Student: The target is a DUF5675 domain-containing protein from Hyphomicrobiales, and its site is a patch of beta strands and neighbouring loops.

The target sequence is: MEIKLERKITANGAVIGILSGLSVPIYTLEDAWRNNQPNVSCIPPGRYEVKPHAWETSAPFKYKRVWQVHNVRGRSAILIHAGNTHQDTQGCILVGLSMQITQLKSSVSDSRLAVELLRKEIGERPFTLNIA

The starting minibinder, 73 residues long, is: NPPGRFRARVPRGLPEHRRFIRDLEAAGMDVEARESVEDGDDLVTFTARPRAGSNPDDARVLDVIRAHLEAIQ

Predicted structure:
Amino acid sequence: MEIKLERKITANGAVIGILSGLSVPIYTLEDAWRNNQPNVSCIPPGRYEVKPHAWETSAPFKYKRVWQVHNVRGRSAILIHAGNTHQDTQGCILVGLSMQITQLKSSVSDSRLAVELLRKEIGERPFTLNIA
Amino acid sequence: NPPGRFRARVPRGLPEHRRFIRDLEAAGMDVEARESVEDGDDLVTFTARPRAGSNPDDARVLDVIRAHLEAIQ
Repeated sequence: MEIKLERKITANGAVIGILSGLSVPIYTLEDAWRNNQPNVSCIPPGRYEVKPHAWETSAPFKYKRVWQVHNVRGRSAILIHAGNTHQDTQGCILVGLSMQITQLKSSVSDSRLAVELLRKEIGERPFTLNIA
Repeated sequence: NPPGRFRARVPRGLPEHRRFIRDLEAAGMDVEARESVEDGDDLVTFTARPRAGSNPDDARVLDVIRAHLEAIQ
């Protein structure tokens, strides 16, 4: 199983993209590229192994039953989870069903519903994430 | 009106906005424009959703949006 993330719009400290390989379009929001610096940058483009995170272990609601991107050079704890702006993410990948851009802010909305759609389609299956 | 798939809030009255609307509509989107004033700034919010019966390519739509944001900088 392979899912592609196409990064499209960098604005307001964030990059907005689109996930493909799913039954519905899902937008992504990440921190803008800042040389792969931990906690402030999106991860490098490339192909990554993604595995389930906190499906059988305790975790805060936002990080429960989500996915972790593995084998990212110089990075750890890169999750795909719910959130709205780059200030919610610290280098992770946020998902949403709609996106908004203003002069001061880029965001995604319906993020918890987007995570539920990913749970339905992916579940606990490992997959490849191809980030371009 | 149903919620939009895309929303952008940008300065109002720019000539580039006419082409932006045309390009979104050509890509299969219905576009609503709503004006507002925030902190003394005259703004327009564009809300876009797939036109009934269309299946727009979301990657192309995002390219149109990116090109517009670049043009109005």

How do they meet?

Tutor: The binder's first strand and the loop before it form backbone hydrogen bonds with target Met99 and Ile101. Its second helix lies across target Lys8, Ile9, Ile18, Pro25 and Tyr27. All structures and rankings here are computed predictions, not measurements.

Student: Each step mutates the incumbent, the best binder so far. What about Ala8 to Arg with Leu43 to Gln? These strand residues graze target Ile101 and Gln103, respectively.

Tutor: The pair ranks lower and is dropped. No reliable pose emerges, so contacts cannot explain the loss, and neither mutation can be singled out.

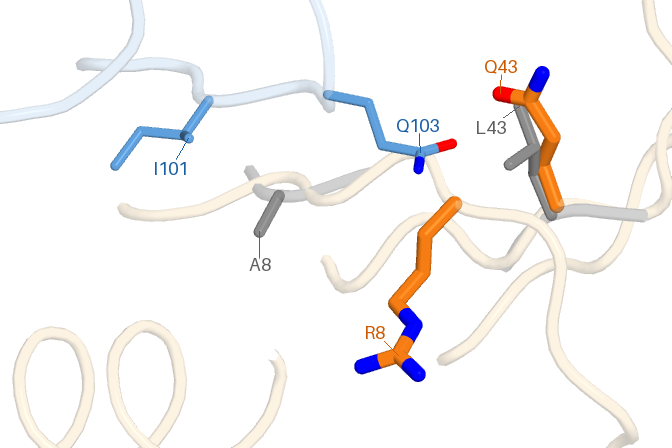
Ala8 to Arg and Leu43 to Gln, laid onto the earlier pose, with old side chains gray, new ones orange, and target Ile101 and Gln103 blue. Each close-up shows one of several predicted models, with close polar atoms joined by dashes; the text goes by what most predictions agree on, which may be fewer bonds.

Student: And Arg5 to Leu? This loop arginine rests on target Tyr27 and bonds backbone to backbone with target Met99.

Tutor: That ranks far lower, so the starting design stays. The variant's placement is too uncertain to show why.

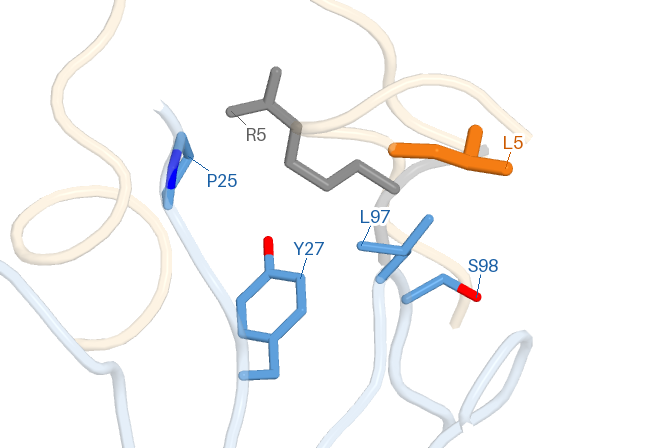
Arg5 to Leu beside target Pro25, Tyr27, Leu97 and Ser98.

Student: In the second helix, binder Ile65 packs against target Ile9. How does Ile65 to Leu fare?

Tutor: It ranks higher and becomes the incumbent. Leucine keeps target Ile9 and also reaches target Met99. Binder Arg66 gains contact with that isoleucine, while binder Asp63 stops packing against target Lys8. Moving the side chain's branch away from the backbone may suit both the helix and this hydrophobic patch.

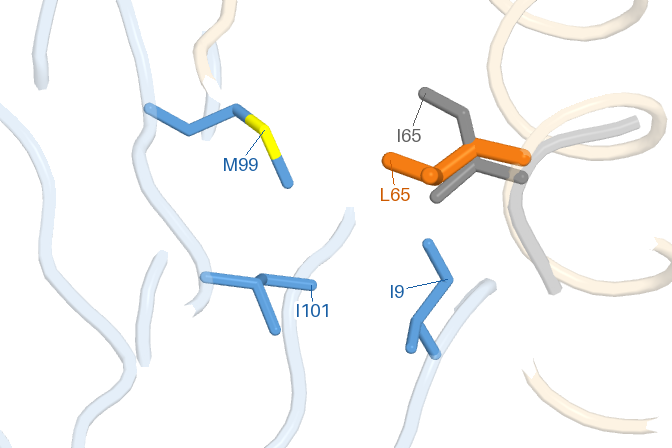
Ile65 to Leu with target Ile9, Met99 and Ile101.

Student: What about Arg5 to Thr, replacing the same arginine on target Tyr27?

Tutor: This ranks far higher and is kept. Threonine gives up the tyrosine contact but retains the backbone bond to target Met99. Binder Pro3 now settles against target Val24 and Pro25, and binder Gly4 pairs with the backbone of target Leu97, though binder Leu65 loses target Met99. Unlike arginine or leucine, threonine is short and beta-branched, which may favor an extended chain lying close to the target.

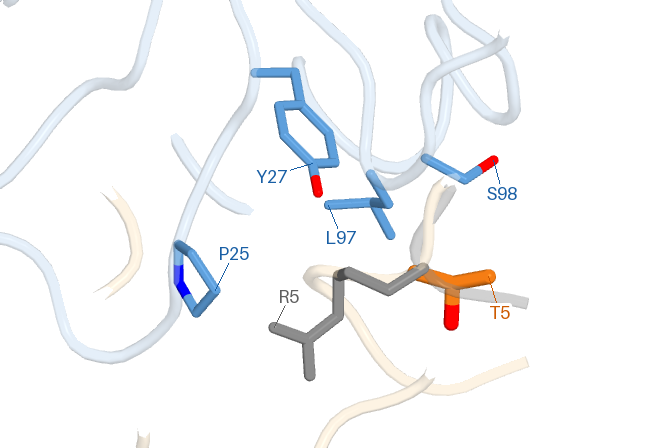
Arg5 to Thr near target Pro25, Tyr27, Leu97 and Ser98.

Student: With binder Pro3 on target Val24 and Pro25, what does Pro3 to Ala do?

Tutor: The design ranks far lower, so proline stays. Alanine only skims target Pro25 and Leu97, and binder Gly4 loses its bond to the latter, although binder Leu65 regains target Met99. In this incumbent, the rigid ring may help hold the loop in place.

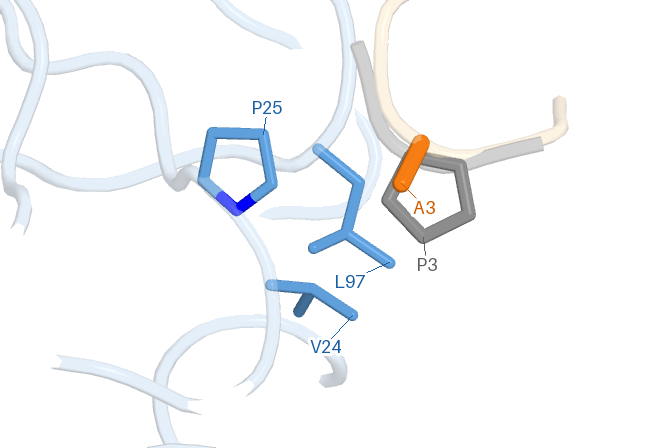
Pro3 to Ala alongside target Val24, Pro25 and Leu97.

Student: On the first strand, binder Phe6 lies against target Met99. What follows from Phe6 to His?

Tutor: It ranks far lower and is rejected. The pose shifts, with histidine against target Pro25. Binder Pro3 loses that proline, and binder Gly4 loses its hydrogen bonds to target Tyr27 and Leu97. A smaller, more polar ring probably makes a poorer partner for methionine.

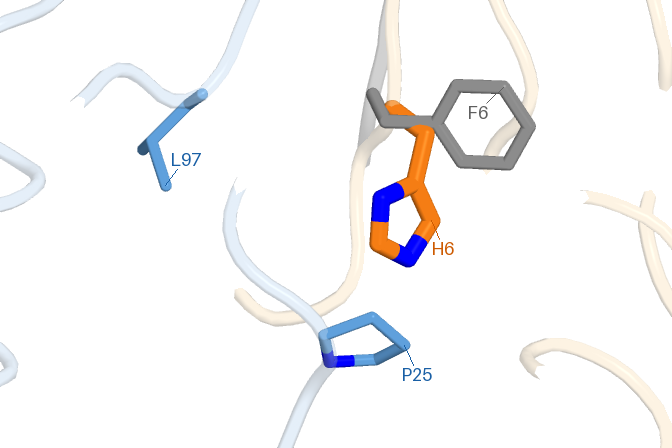
Phe6 to His with target Pro25 and Leu97, the old binder laid onto the new pose.

Student: And Leu62 to Phe, where the helix meets target Lys8 and Tyr27?

Tutor: Phenylalanine ranks far lower, so leucine remains. The rigid ring may be too bulky to fit between helix and target, but there is no trustworthy pose to check that against.

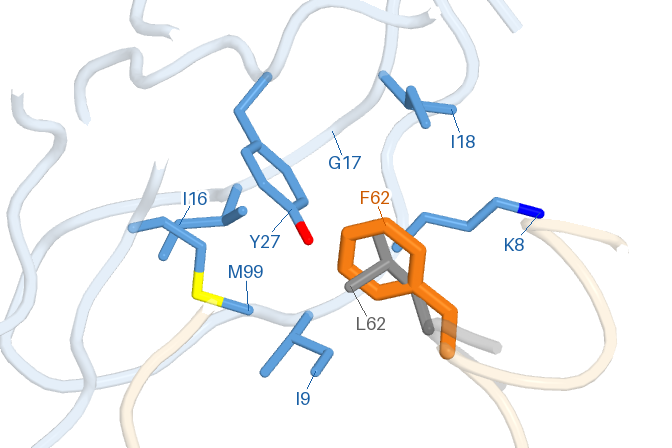
Leu62 to Phe among target residues including Lys8, Ile18 and Tyr27.

Student: Binder Ala59, on the same helix, brushes target Glu6, Lys8 and Ile18. How about Ala59 to Asn?

Tutor: That step ranks lower and is set aside, even though asparagine hydrogen-bonds to target Glu6 and Lys8. Polar groups must shed water to meet, and these bonds may not repay that cost.

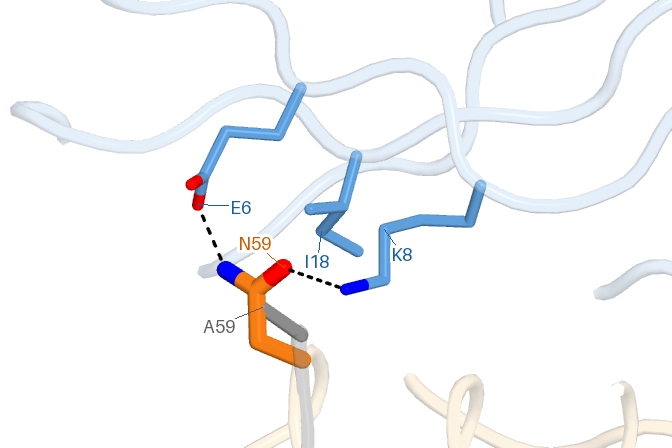
Ala59 to Asn facing target Glu6, Lys8 and Ile18.

Student: Next come Ala8 to Val and Arg9 to Thr. The alanine grazes target Ile101, while the arginine bonds to that residue's backbone and contacts target Thr102.

Tutor: Together they rank higher, and both carry forward. Their contacts are unchanged, and binder Leu69 loses target Ile101, so contacts do not explain the gain. Beta-branched residues favor strands and might steady this one, but neither mutation can take the credit alone.

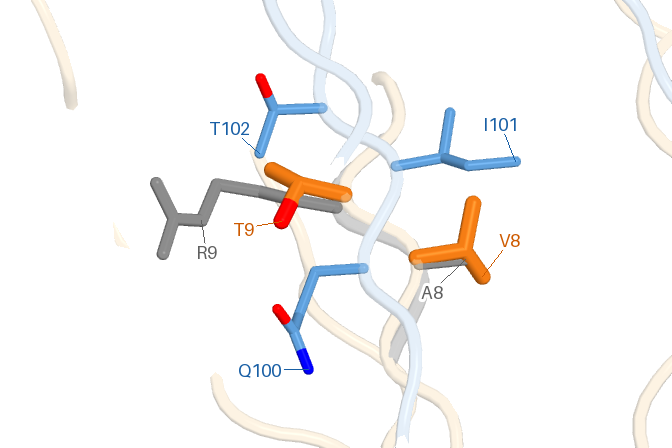
Ala8 to Val and Arg9 to Thr opposite target Gln100, Ile101 and Thr102.

Student: What happens with Phe6 to Pro, replacing the ring that rests on target Met99?

Tutor: The variant ranks far lower and is discarded. Proline still touches target Met99, and the helix gains contacts there and at target Ile101. However, binder Pro3 loses target Val24 and Leu97, and binder Gly4 loses its bond to target Tyr27. Proline's constrained backbone probably distorts the strand and the loop before it.

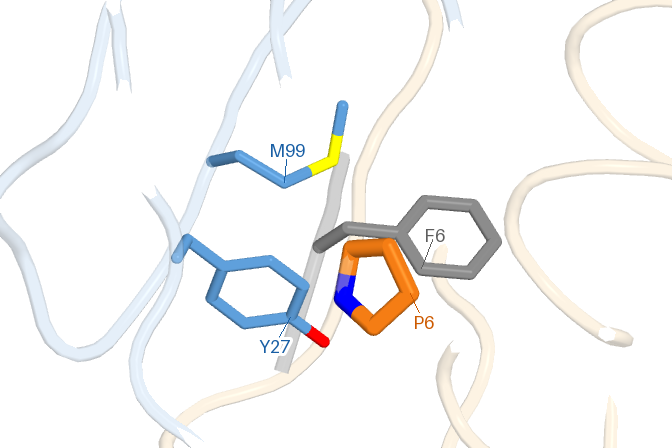
Phe6 to Pro near target Tyr27 and Met99.

Student: How about Ala59 to Tyr with Asp63 to Thr? The alanine lightly touches target Glu6, Lys8 and Ile18, and the aspartate packs against that lysine in a salt bridge.

Tutor: This combination ranks lower, leaving the incumbent in place. Tyrosine lies against target Glu6 and Lys8, and both new residues hydrogen-bond to the lysine, but the salt bridge is gone. Either the added bulk or the lost charge could be responsible.

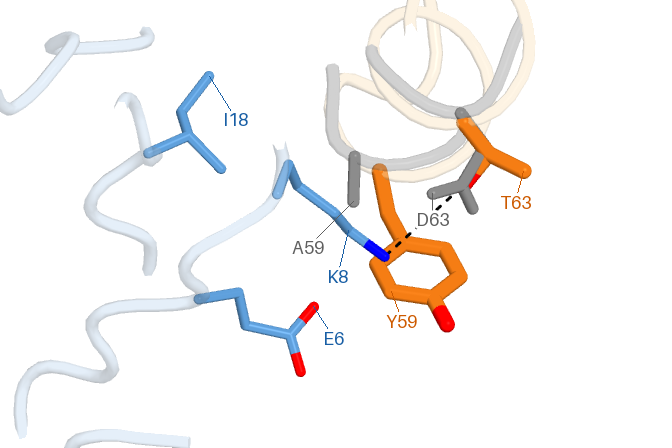
Ala59 to Tyr and Asp63 to Thr with target Glu6, Lys8 and Ile18.

Student: Consider Asp41 to Gln with Asp58 to Phe. The first aspartate, on the third strand, has no lasting target contact. The second, on the helix, meets target Ile18 and Pro25.

Tutor: The pair ranks higher and gives the new incumbent. Glutamine just reaches target Gln103, phenylalanine covers target Ile18 and Pro25, and binder Leu62 gains target Gly17. An aromatic ring plausibly suits that nonpolar patch better than a carboxylate, though this step does not separate the two mutations.

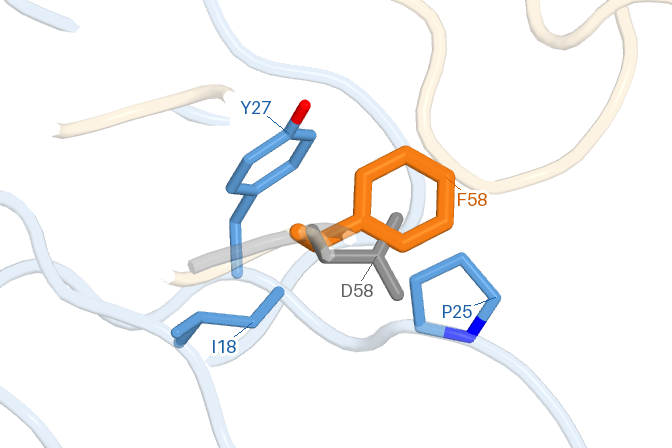
Asp58 to Phe beside target Ile18, Pro25 and Tyr27.

Student: Binder Pro11, on the first strand, makes glancing contact with target Gln103. What does Pro11 to Gly change?

Tutor: The ranking is about the same, and proline is retained. Glycine makes no consistent contact, which suggests that light touch contributes little.

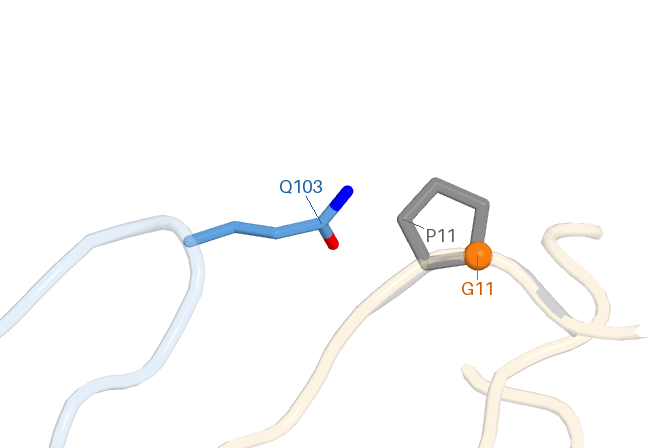
Pro11 to Gly near target Gln103.

Student: And Val8 to Leu with Asp63 to Asn? The valine skims target Ile101, and the aspartate has its salt bridge to target Lys8.

Tutor: They rank about level with the incumbent, which stays. Leucine packs more fully against target Ile101, while asparagine offers the lysine only a hydrogen bond. A gain and a loss may cancel, or both may matter little.

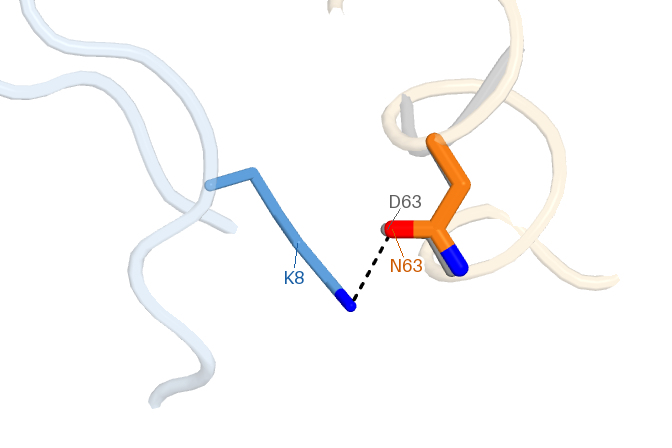
Asp63 to Asn facing target Lys8.

Student: What about Thr9 to Lys? The threonine pairs with the backbone of target Ile101 and touches target Thr102.

Tutor: There is no clear change in rank, so threonine stays. Lysine preserves both contacts, and binder Leu69 regains target Ile101. The position seems tolerant, probably because its hydrogen bonding uses the backbone.

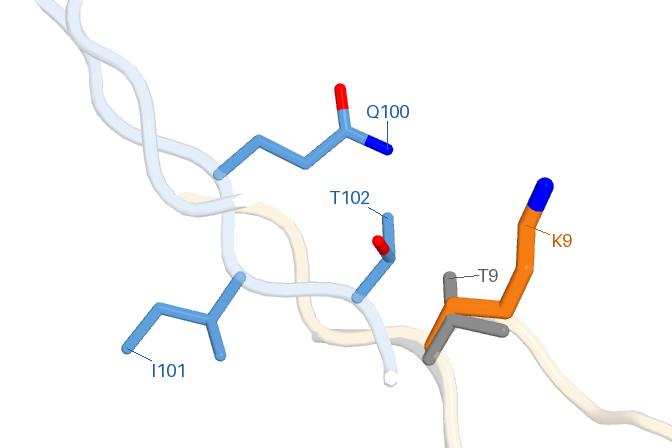
Thr9 to Lys opposite target Gln100, Ile101 and Thr102.

Student: Binder Arg7 makes backbone bonds to target Met99 and Ile101 and leans on target Gln100. How does Arg7 to Lys compare?

Tutor: It roughly ties and is not adopted. All those contacts persist, so either long, positive side chain appears to serve.

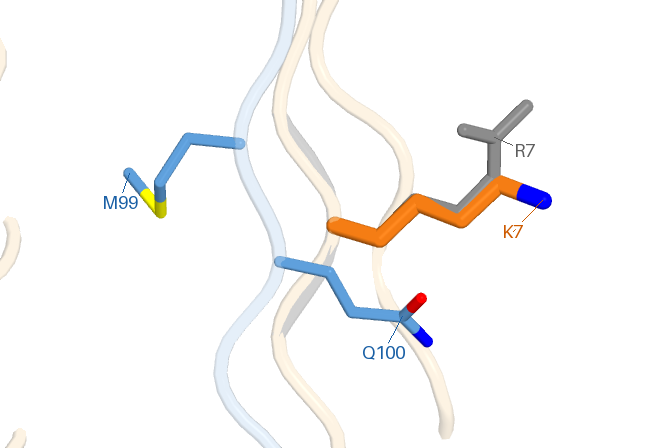
Arg7 to Lys alongside target Met99 and Gln100.

Student: What does Pro3 to Ala do in this incumbent, where the proline touches target Val24, Pro25 and Leu97?

Tutor: Here it ranks about the same, and the incumbent stands. Alanine loses target Val24 but packs against the other two, and this time binder Gly4 keeps its backbone bond. The mutations adopted since the earlier alanine step may make the loop less dependent on proline.

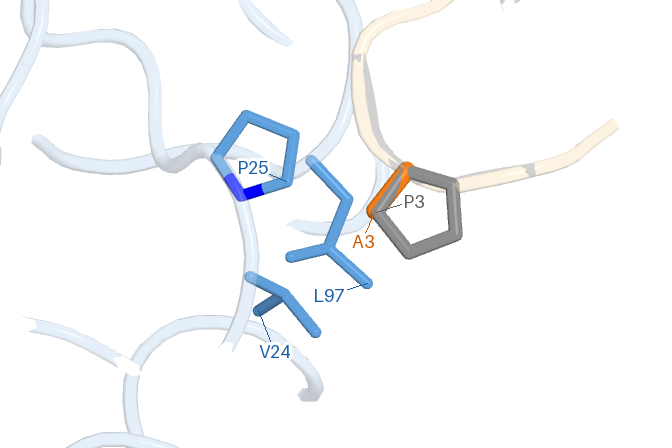
Pro3 to Ala with target Val24, Pro25 and Leu97.

Student: Which design comes out best overall?

Tutor: The one carrying Arg5 to Thr, Ala8 to Val, Arg9 to Thr, Asp41 to Gln, Asp58 to Phe and Ile65 to Leu. It ranks far higher than the start, and its interface is predicted with confidence.

Its sequence is: NPPGTFRVTVPRGLPEHRRFIRDLEAAGMDVEARESVEDGQDLVTFTARPRAGSNPDFARVLDVLRAHLEAIQ

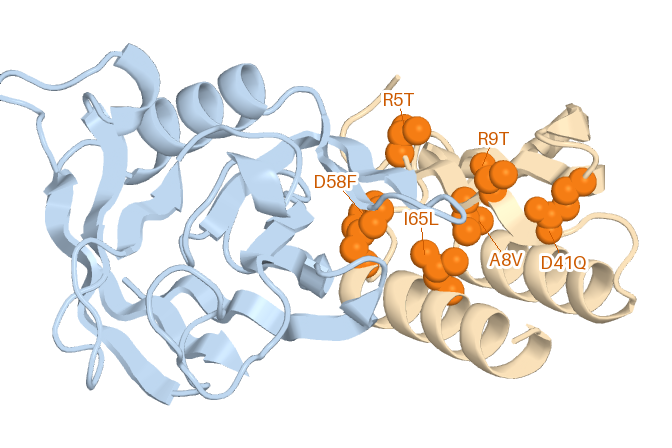
The whole final complex, target pale blue and binder pale orange, with side chains that differ from the start as orange spheres.

Student: So what does this target want from a binder?

Tutor: The predictions favor an extended binder segment whose Gly4, Thr5, Arg7 and Thr9 pair with the backbone of target Leu97, Met99 and Ile101. They prefer compact threonine at binder position 5 and hydrophobic phenylalanine at 6, while 7 and 9 also accept lysine. Proline is the safer choice at 3, though its value depends on the rest of the design.

On the binder's helix, they favor nonpolar side chains: Phe58 over target Ile18 and Pro25, Leu62 against target Tyr27 and its neighbours, and Leu65 on target Ile9. Binder Phe58 is supported only together with Gln41, just as Val8 is with Thr9. Small Ala59 suits its place, and Asp63 offers target Lys8 a salt bridge that may be dispensable.

In the binder, the predictions argue against leucine or arginine at 5, histidine or proline at 6, phenylalanine at 62, and enlarging position 59 merely to add hydrogen bonds.